# Editing an antibody against a NUDIX domain-containing protein

The target, a NUDIX domain-containing protein from Bacillota: MQGYNVLMIYNSDMDRLLMCMRLKEPYKGLRNLVGGKIEPGESGMDAAYRELYEETNISRDQITLRHLMDFKYYYQDCYVEVYAGKLNGDVEVAGDENELYWSDLNQDFFDMALFAGEGNIGHMIEQVKMSGVLN

The starting antibody Fv, numbered sequentially along each chain: VH: EVQLQESGPSLVKPSQTLSLTCSVTGDSVTRGVWNWIRKFPGNKLEYMGYILNRGRTYYSPSLKSRISITRDTSKNQHYLQLNSVTSEDTATYYCASMGVTEEGRKDYWGQGTTLTVSS VL: DIVMTQSHKFMSTSVGHRVSITCKASQDIYTTVAWYQQKPGQSPKLLIYWASTRATGVPDRFTGSGSGTDFTLTISNVQSEDLADYFCQQSYKRPYTFGGGTKLEIK

Structure prediction before any mutation:
Amino acid sequence: MQGYNVLMIYNSDMDRLLMCMRLKEPYKGLRNLVGGKIEPGESGMDAAYRELYEETNISRDQITLRHLMDFKYYYQDCYVEVYAGKLNGDVEVAGDENELYWSDLNQDFFDMALFAGEGNIGHMIEQVKMSGVLN
Amino acid sequence: EVQLQESGPSLVKPSQTLSLTCSVTGDSVTRGVWNWIRKFPGNKLEYMGYILNRGRTYYSPSLKSRISITRDTSKNQHYLQLNSVTSEDTATYYCASMGVTEEGRKDYWGQGTTLTVSS
Amino acid sequence: DIVMTQSHKFMSTSVGHRVSITCKASQDIYTTVAWYQQKPGQSPKLLIYWASTRATGVPDRFTGSGSGTDFTLTISNVQSEDLADYFCQQSYKRPYTFGGGTKLEIK
């Protein structure tokens, strides 16, 4: 079963969420969260920090990641680990695989015409709020 | 403010190697992707390649056999090397940093340096 | 490679008028297009990204539109300082490619 991570990266003020425009399937042309594959023998937390750095240039000393939740896709034979974190300060992000941008939180993240994940991004945002994991 | 400046020779002979330096200065010296773009006589722009802070590179397929992009983080410099130049490599060369802040996409470009391949 | 075509190499207008510069992609690139302005003697400057999002500090008289294969940069209330070359660029698929440019002449 292949593991993946999804990274919910908030700015220091907690009023922006780092997102990307998907340039590859699945969800080509839709807005998504940063993330990638968990490699064999890699801890979930180490994979989260590695994918974050590779995709955004955000280093470990700029953010503390917290494990938020997991979910499984039994028919696709994969699982997803969700991590959330708040940046310690302002950063400039950059990557080469997807176009990055900072999204405000006043959007309909359940709009499947704009956002990947069939509404899961909206659910994850609500889970960060309800759990208090970044407080 | 972030500033980029290209430096290197303005004239190179055919078959030689072109070497250019991009020097970076400014208060917020956080950068993720370092790009090289050139503009030919006749106004055509060509994206040449990039290097990430972690060292991963991308080179345009048309240049892949001749191009190398490297960096020296202790000097805040990035380098373009283009081997076996011909008159078709005569162009103005730009380095650029392209990143994203909360205010949106930010591009920083050097002023450009014009290279002529001799004769 | 994705070919970006700007069908007009030159356009002429007057201060206060409106001009539209077009760009066509050789395949569907969704909205992954940027517009650059290059004034004489200067480096390129980002105006628009994602087809319609203005870069910070760009006057609101510059607007971008389109999706798929057809894209337009519109300059309303043209000013004398808008004399420049304008390039579209796709970032959908590497190698990233630029249009051939449109030179806007003012009166």

Every structure and binding effect here is predicted by computer, not measured in a laboratory.

## The heavy-chain CDR1 and CDR2 loops

Q: Heavy-chain N53 grazes target Y53 and N57. How does the N53G candidate compare in predicted affinity with the starting design, our initial baseline?

A: It falls far short, with no reliable bound structure. Glycine may loosen the loop in this setting, but such faint contacts do not explain the drop.

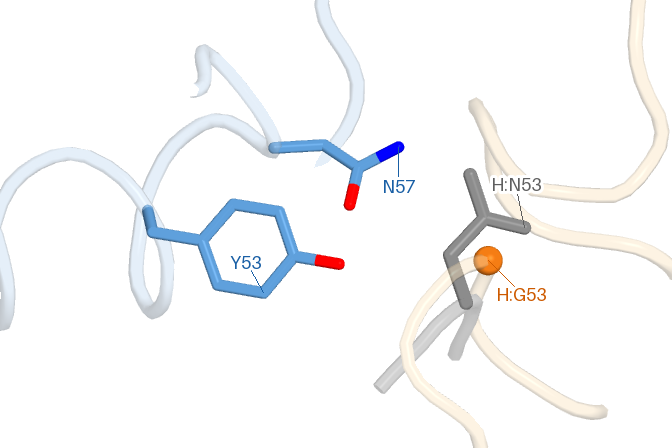
Heavy-chain N53G near target Y53 and N57, with the old residue gray, the new one orange and the target blue. The close-ups each come from a single predicted structure, whose polar contacts are dashed; some don't hold up in repeat predictions, and the text doesn't count them.

Q: Heavy-chain R31 brushes target N57. Is R31K beneficial for modelled binding?

A: No, it is detrimental. Lysine only skims target N57 and Q62. Heavy-chain N53 gains contacts with target Y53, while heavy-chain R54 stops packing against target E54. That mixed exchange offers no clear cause.

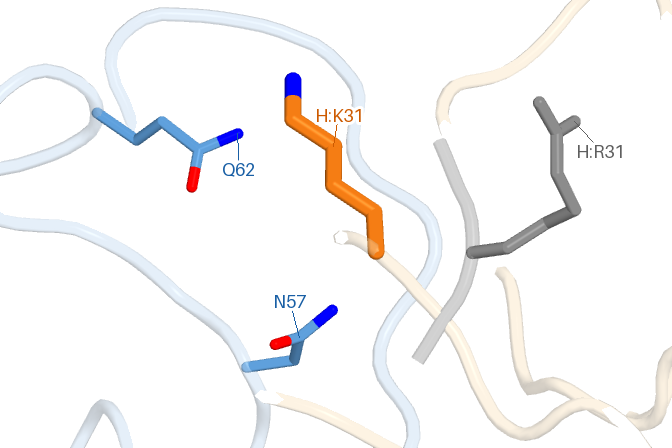
Heavy-chain R31K beside target N57 and Q62.

Q: Heavy-chain G32 lightly contacts target N57 and A94. Does G32Y weaken or strengthen the predicted association?

A: It weakens it greatly, and no convincing complex emerges. There is probably too little room for an aromatic ring.

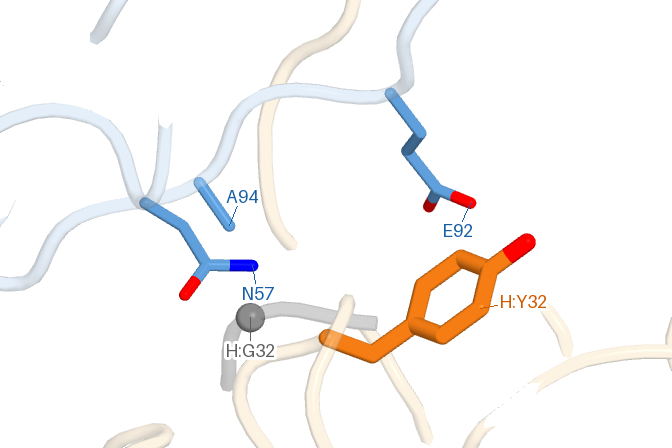
Heavy-chain G32Y overlaid on the baseline's pose, with target N57, E92 and A94.

## The CDR3 loops and their neighbors

Q: Heavy-chain V100 makes a backbone-to-backbone hydrogen bond with target V93 and rests against V93, L100 and Y101. How does V100Y compare with the baseline in computed affinity?

A: It falls well short, leaving the binding arrangement uncertain. Tyrosine's bulk may push the paired backbones apart.

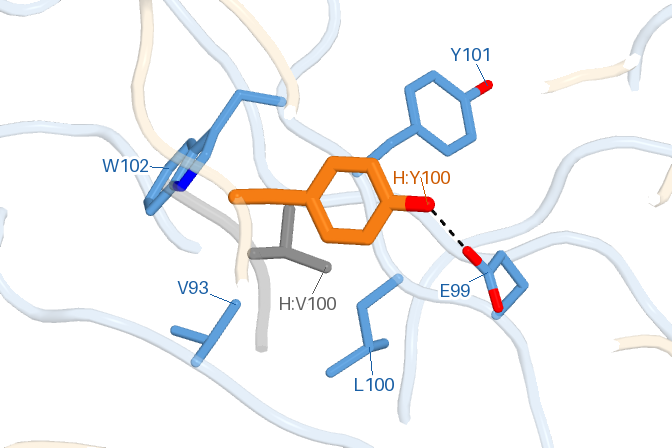
Heavy-chain V100Y among target V93, L100, Y101 and W102.

Q: Heavy-chain L52, in CDR2, leans on target D96, while heavy-chain V100 pairs with target V93. Do L52N and V100S together benefit predicted binding?

A: No, they are highly detrimental, and the antibody cannot be placed reliably. Losing hydrophobic packing is a plausible cause, though neither edit can be singled out.

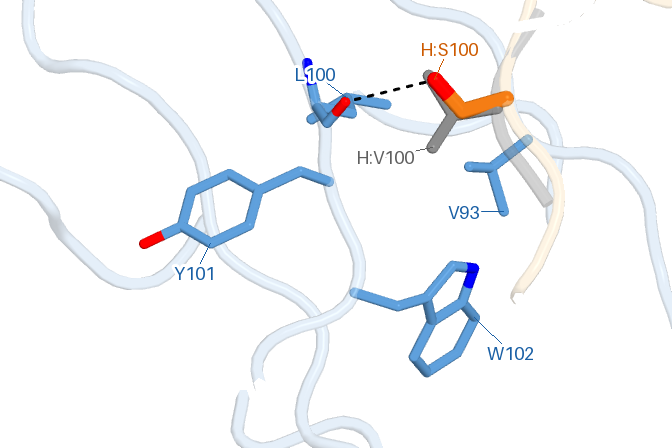
Heavy-chain V100S with target V93, L100, Y101 and W102.

Q: Heavy-chain R31 grazes target N57, and light-chain Y92, in CDR3, packs and hydrogen-bonds with target K28. Does combining R31M with Y92H weaken or strengthen the modelled association?

A: It weakens it sharply. With two edits and no dependable structure, the cause stays open.

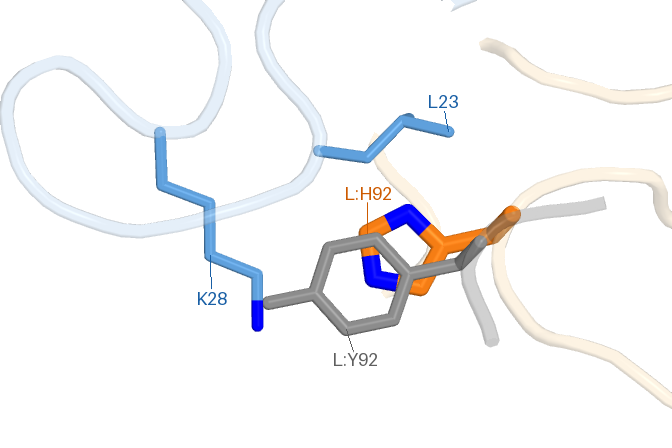
Light-chain Y92H near target L23 and K28.

Q: Heavy-chain G99 skims target E92, V93 and A94. Heavy-chain E102 hydrogen-bonds to target N11 and packs against N11 and W102, but sits near the acidic D15 and D90. How does G99S plus E102L compare with the baseline in predicted affinity?

A: It outperforms the baseline and replaces it. Serine hydrogen-bonds to target E92, as heavy-chain Y108 now does. Leucine lies against target N11, R16, D90 and W102, with a backbone hydrogen bond to R16. Elsewhere, heavy-chain N53 engages target Y53, and heavy-chain R56 loses its salt bridge to target E97. Reduced charge repulsion and the added hydrogen bonds may both help, but their shares cannot be separated.

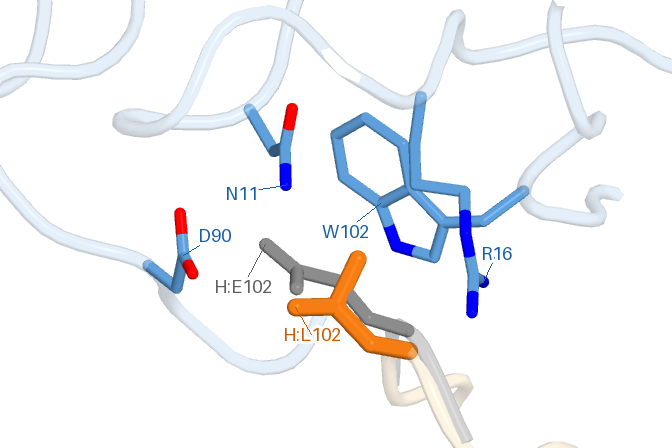
Heavy-chain E102L among target N11, R16, D90 and W102.

Q: Heavy-chain L102 now covers target N11, R16, D90 and W102. Can L102S be regarded as beneficial for computed binding?

A: No, it is severely detrimental, yielding no trustworthy complex. Serine is probably too short to cover a patch that both glutamate and leucine reach.

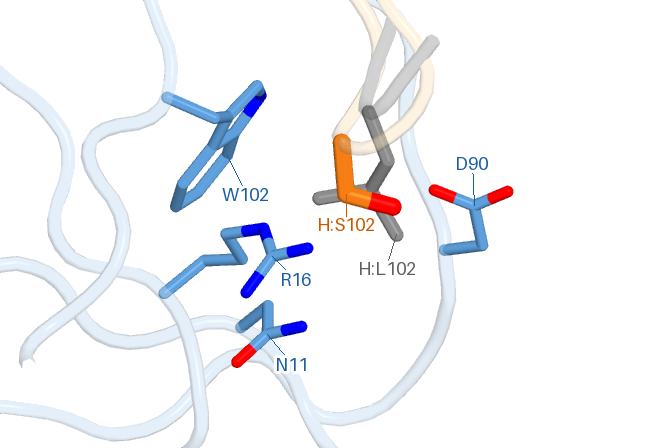
Heavy-chain L102S with target N11, R16, D90 and W102.

Q: Heavy-chain R56, in CDR2, has no consistent partner in this baseline, while heavy-chain Y108 hydrogen-bonds to target E92. Do R56H and Y108F together weaken or strengthen the predicted association?

A: They weaken it greatly, and the complex is unresolved. Phenylalanine lacks the hydroxyl for that hydrogen bond, which may matter, but so might removing arginine's charge near an acidic surface.

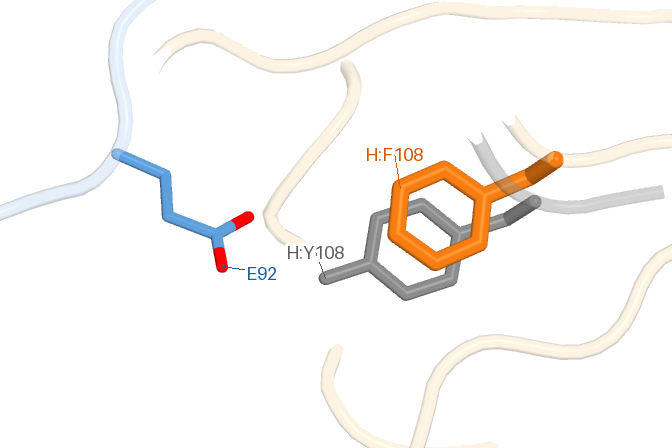
Heavy-chain Y108F beside target E92.

## Light-chain CDR1 and the base of heavy-chain CDR3

Q: Light-chain Y30 lies against target K28 and G29 in the starting design but has no lasting contact in the current baseline. How does Y30L compare in modelled affinity?

A: It outperforms the baseline by a wide margin and is carried forward. Leucine settles against target K28, and light-chain Y92 gains packing with target L23, although heavy-chain L102 loses its packing with target D90. The smaller side chain may fit better along lysine's hydrocarbon stem.

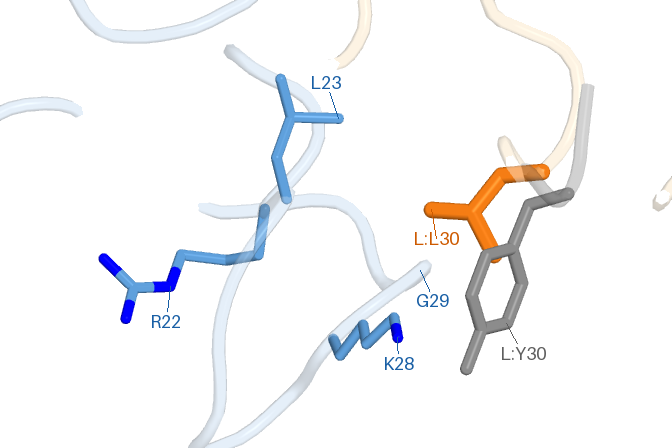
Light-chain Y30L near target R22, L23, K28 and G29.

Q: Heavy-chain S99 hydrogen-bonds to target E92. Is S99N beneficial for predicted engagement?

A: No, it is essentially inconsequential, so serine stays. Asparagine keeps the bond and adds packing against E92, while heavy-chain L102 regains target D90. Either small hydrogen-bond donor seems adequate.

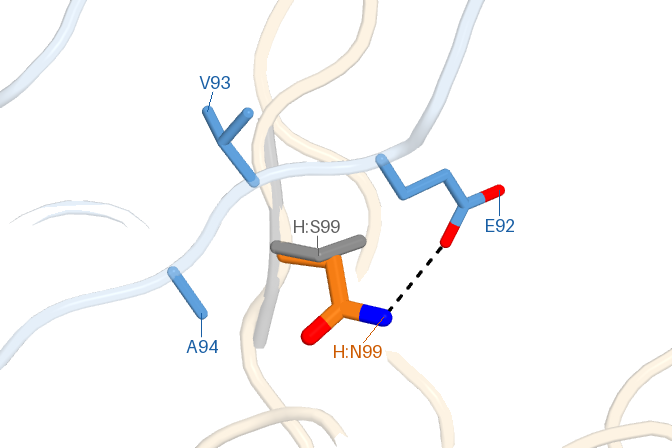
Heavy-chain S99N beside target E92, V93 and A94.

Q: Heavy-chain M98 brushes target A94, and light-chain T32 skims target M21, L23 and E99. Does M98S with T32V weaken or strengthen the computed association?

A: It strengthens it, and both edits join the baseline. Serine still only brushes A94, while valine presses against E99. Heavy-chain R31 gains a hydrogen bond to target Q62, and light-chain S91 loses one to target E99. Closer packing or subtly shifted loops could be responsible, but neither edit is tested alone.

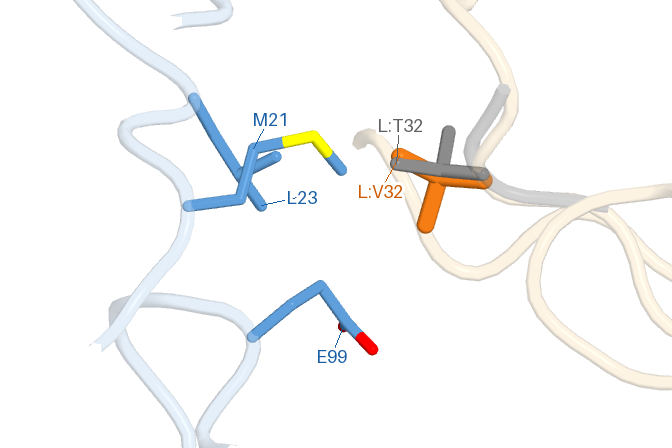
Light-chain T32V with target M21, L23 and E99.

## Around the target's acidic loop and helix

Q: Heavy-chain V33 rests on target A94 and G95, while light-chain Y92 contacts target L23 and hydrogen-bonds to K28. How does V33L plus Y92A compare in predicted affinity?

A: It matches the baseline closely and is not kept. Leucine only grazes A94 and G95, and alanine just reaches L23. Light-chain L30 gains packing with target G29, while heavy-chain R31 loses its bond to target Q62. The tyrosine's hydrogen bond appears dispensable in this combination.

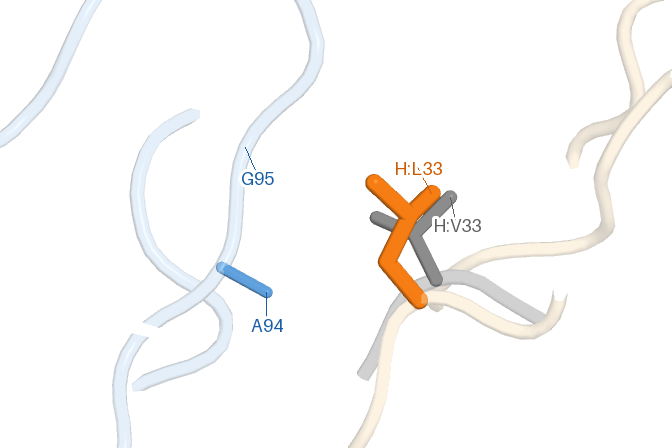
Heavy-chain V33L beside target A94 and G95.

Q: Heavy-chain R56 now forms salt bridges with target D96 and E97, and light-chain R94 forms one with D96. Are R56K and R94K together beneficial for modelled binding?

A: No, they make little difference, and the arginines stay. The lysines preserve those bridges, suggesting that charge matters more than shape here. Heavy-chain N53 loses contacts with target Y53, and heavy-chain R54 its bridge to target E54, without evident net cost.

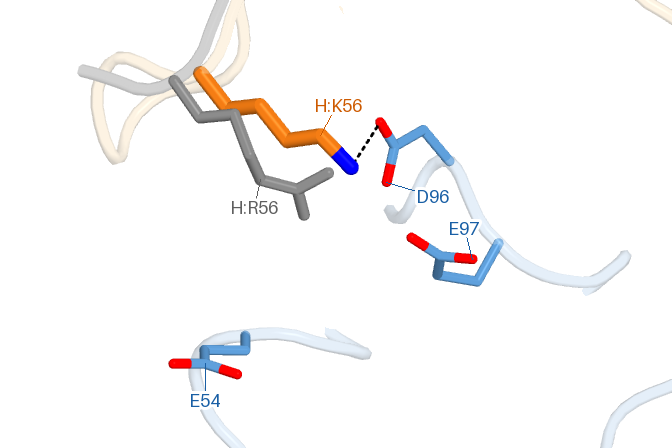
Heavy-chain R56K with target E54, D96 and E97.

Q: Heavy-chain N53 now lies against target Y53 and hydrogen-bonds to its backbone and to N57, while light-chain T31 grazes target M21. Does N53G with T31I weaken or strengthen the predicted association?

A: It does neither appreciably, so the baseline stands. Glycine gives up those contacts, isoleucine packs against M21, and heavy-chain R54 trades its salt bridge with target E54 for a bond to that residue's backbone. N53G alone is very costly in the starting design, so T31I or the intervening edits may cushion it here.

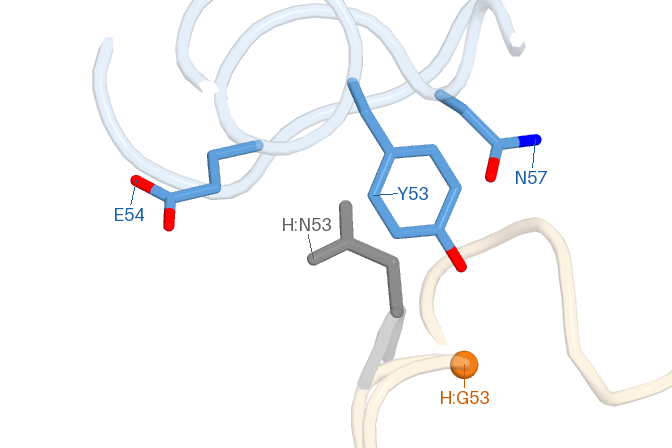
Heavy-chain N53G near target Y53, E54 and N57.

## The whole interface

The best design carries heavy-chain M98S, G99S and E102L with light-chain Y30L and T32V. It is predicted to bind far better than the start, through a confidently modelled interface.

Its sequence: VH: EVQLQESGPSLVKPSQTLSLTCSVTGDSVTRGVWNWIRKFPGNKLEYMGYILNRGRTYYSPSLKSRISITRDTSKNQHYLQLNSVTSEDTATYYCASSSVTLEGRKDYWGQGTTLTVSS VL: DIVMTQSHKFMSTSVGHRVSITCKASQDILTVVAWYQQKPGQSPKLLIYWASTRATGVPDRFTGSGSGTDFTLTISNVQSEDLADYFCQQSYKRPYTFGGGTKLEIK

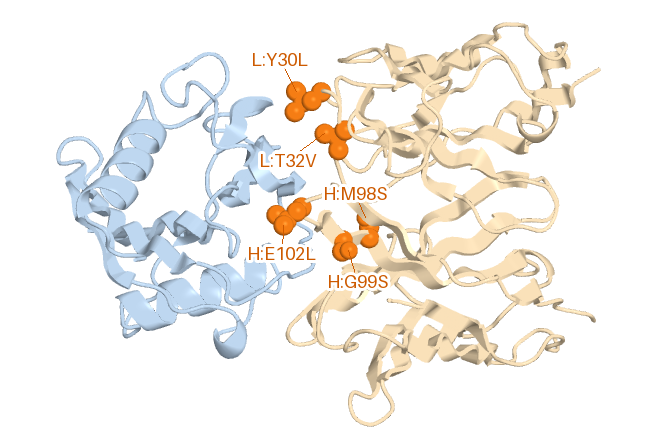
The final complex, with the target pale blue, the antibody pale orange and the edited side chains as orange spheres.

The predictions favor a heavy-chain CDR3 that fits closely along the target. Compact V100 pairs with the backbone of target V93, while Y108 and a small donor at position 99 meet target E92. At heavy-chain 102, they favor leucine, which reaches target N11, R16 and W102 without bringing a negative charge near D15 and D90.

Target D96 and E97 appear to suit positive partners, with arginine or lysine serving at heavy-chain 56 and light-chain 94. The favored light chain also places leucine at 30 against target K28 and valine at 32 against target E99, the latter tested only alongside heavy-chain M98S. Heavy-chain Y50 and light-chain W50 hydrogen-bond to target D96 and E99 respectively, though no candidate probes them.

On the heavy chain, the predictions argue against tyrosine at 32 or 100, serine at 102 and lysine at 31, and they make glycine at 53 a risk that depends on context. They also disfavor three pairs whose individual effects remain unknown: heavy-chain L52N with V100S, heavy-chain R56H with Y108F, and heavy-chain R31M with light-chain Y92H.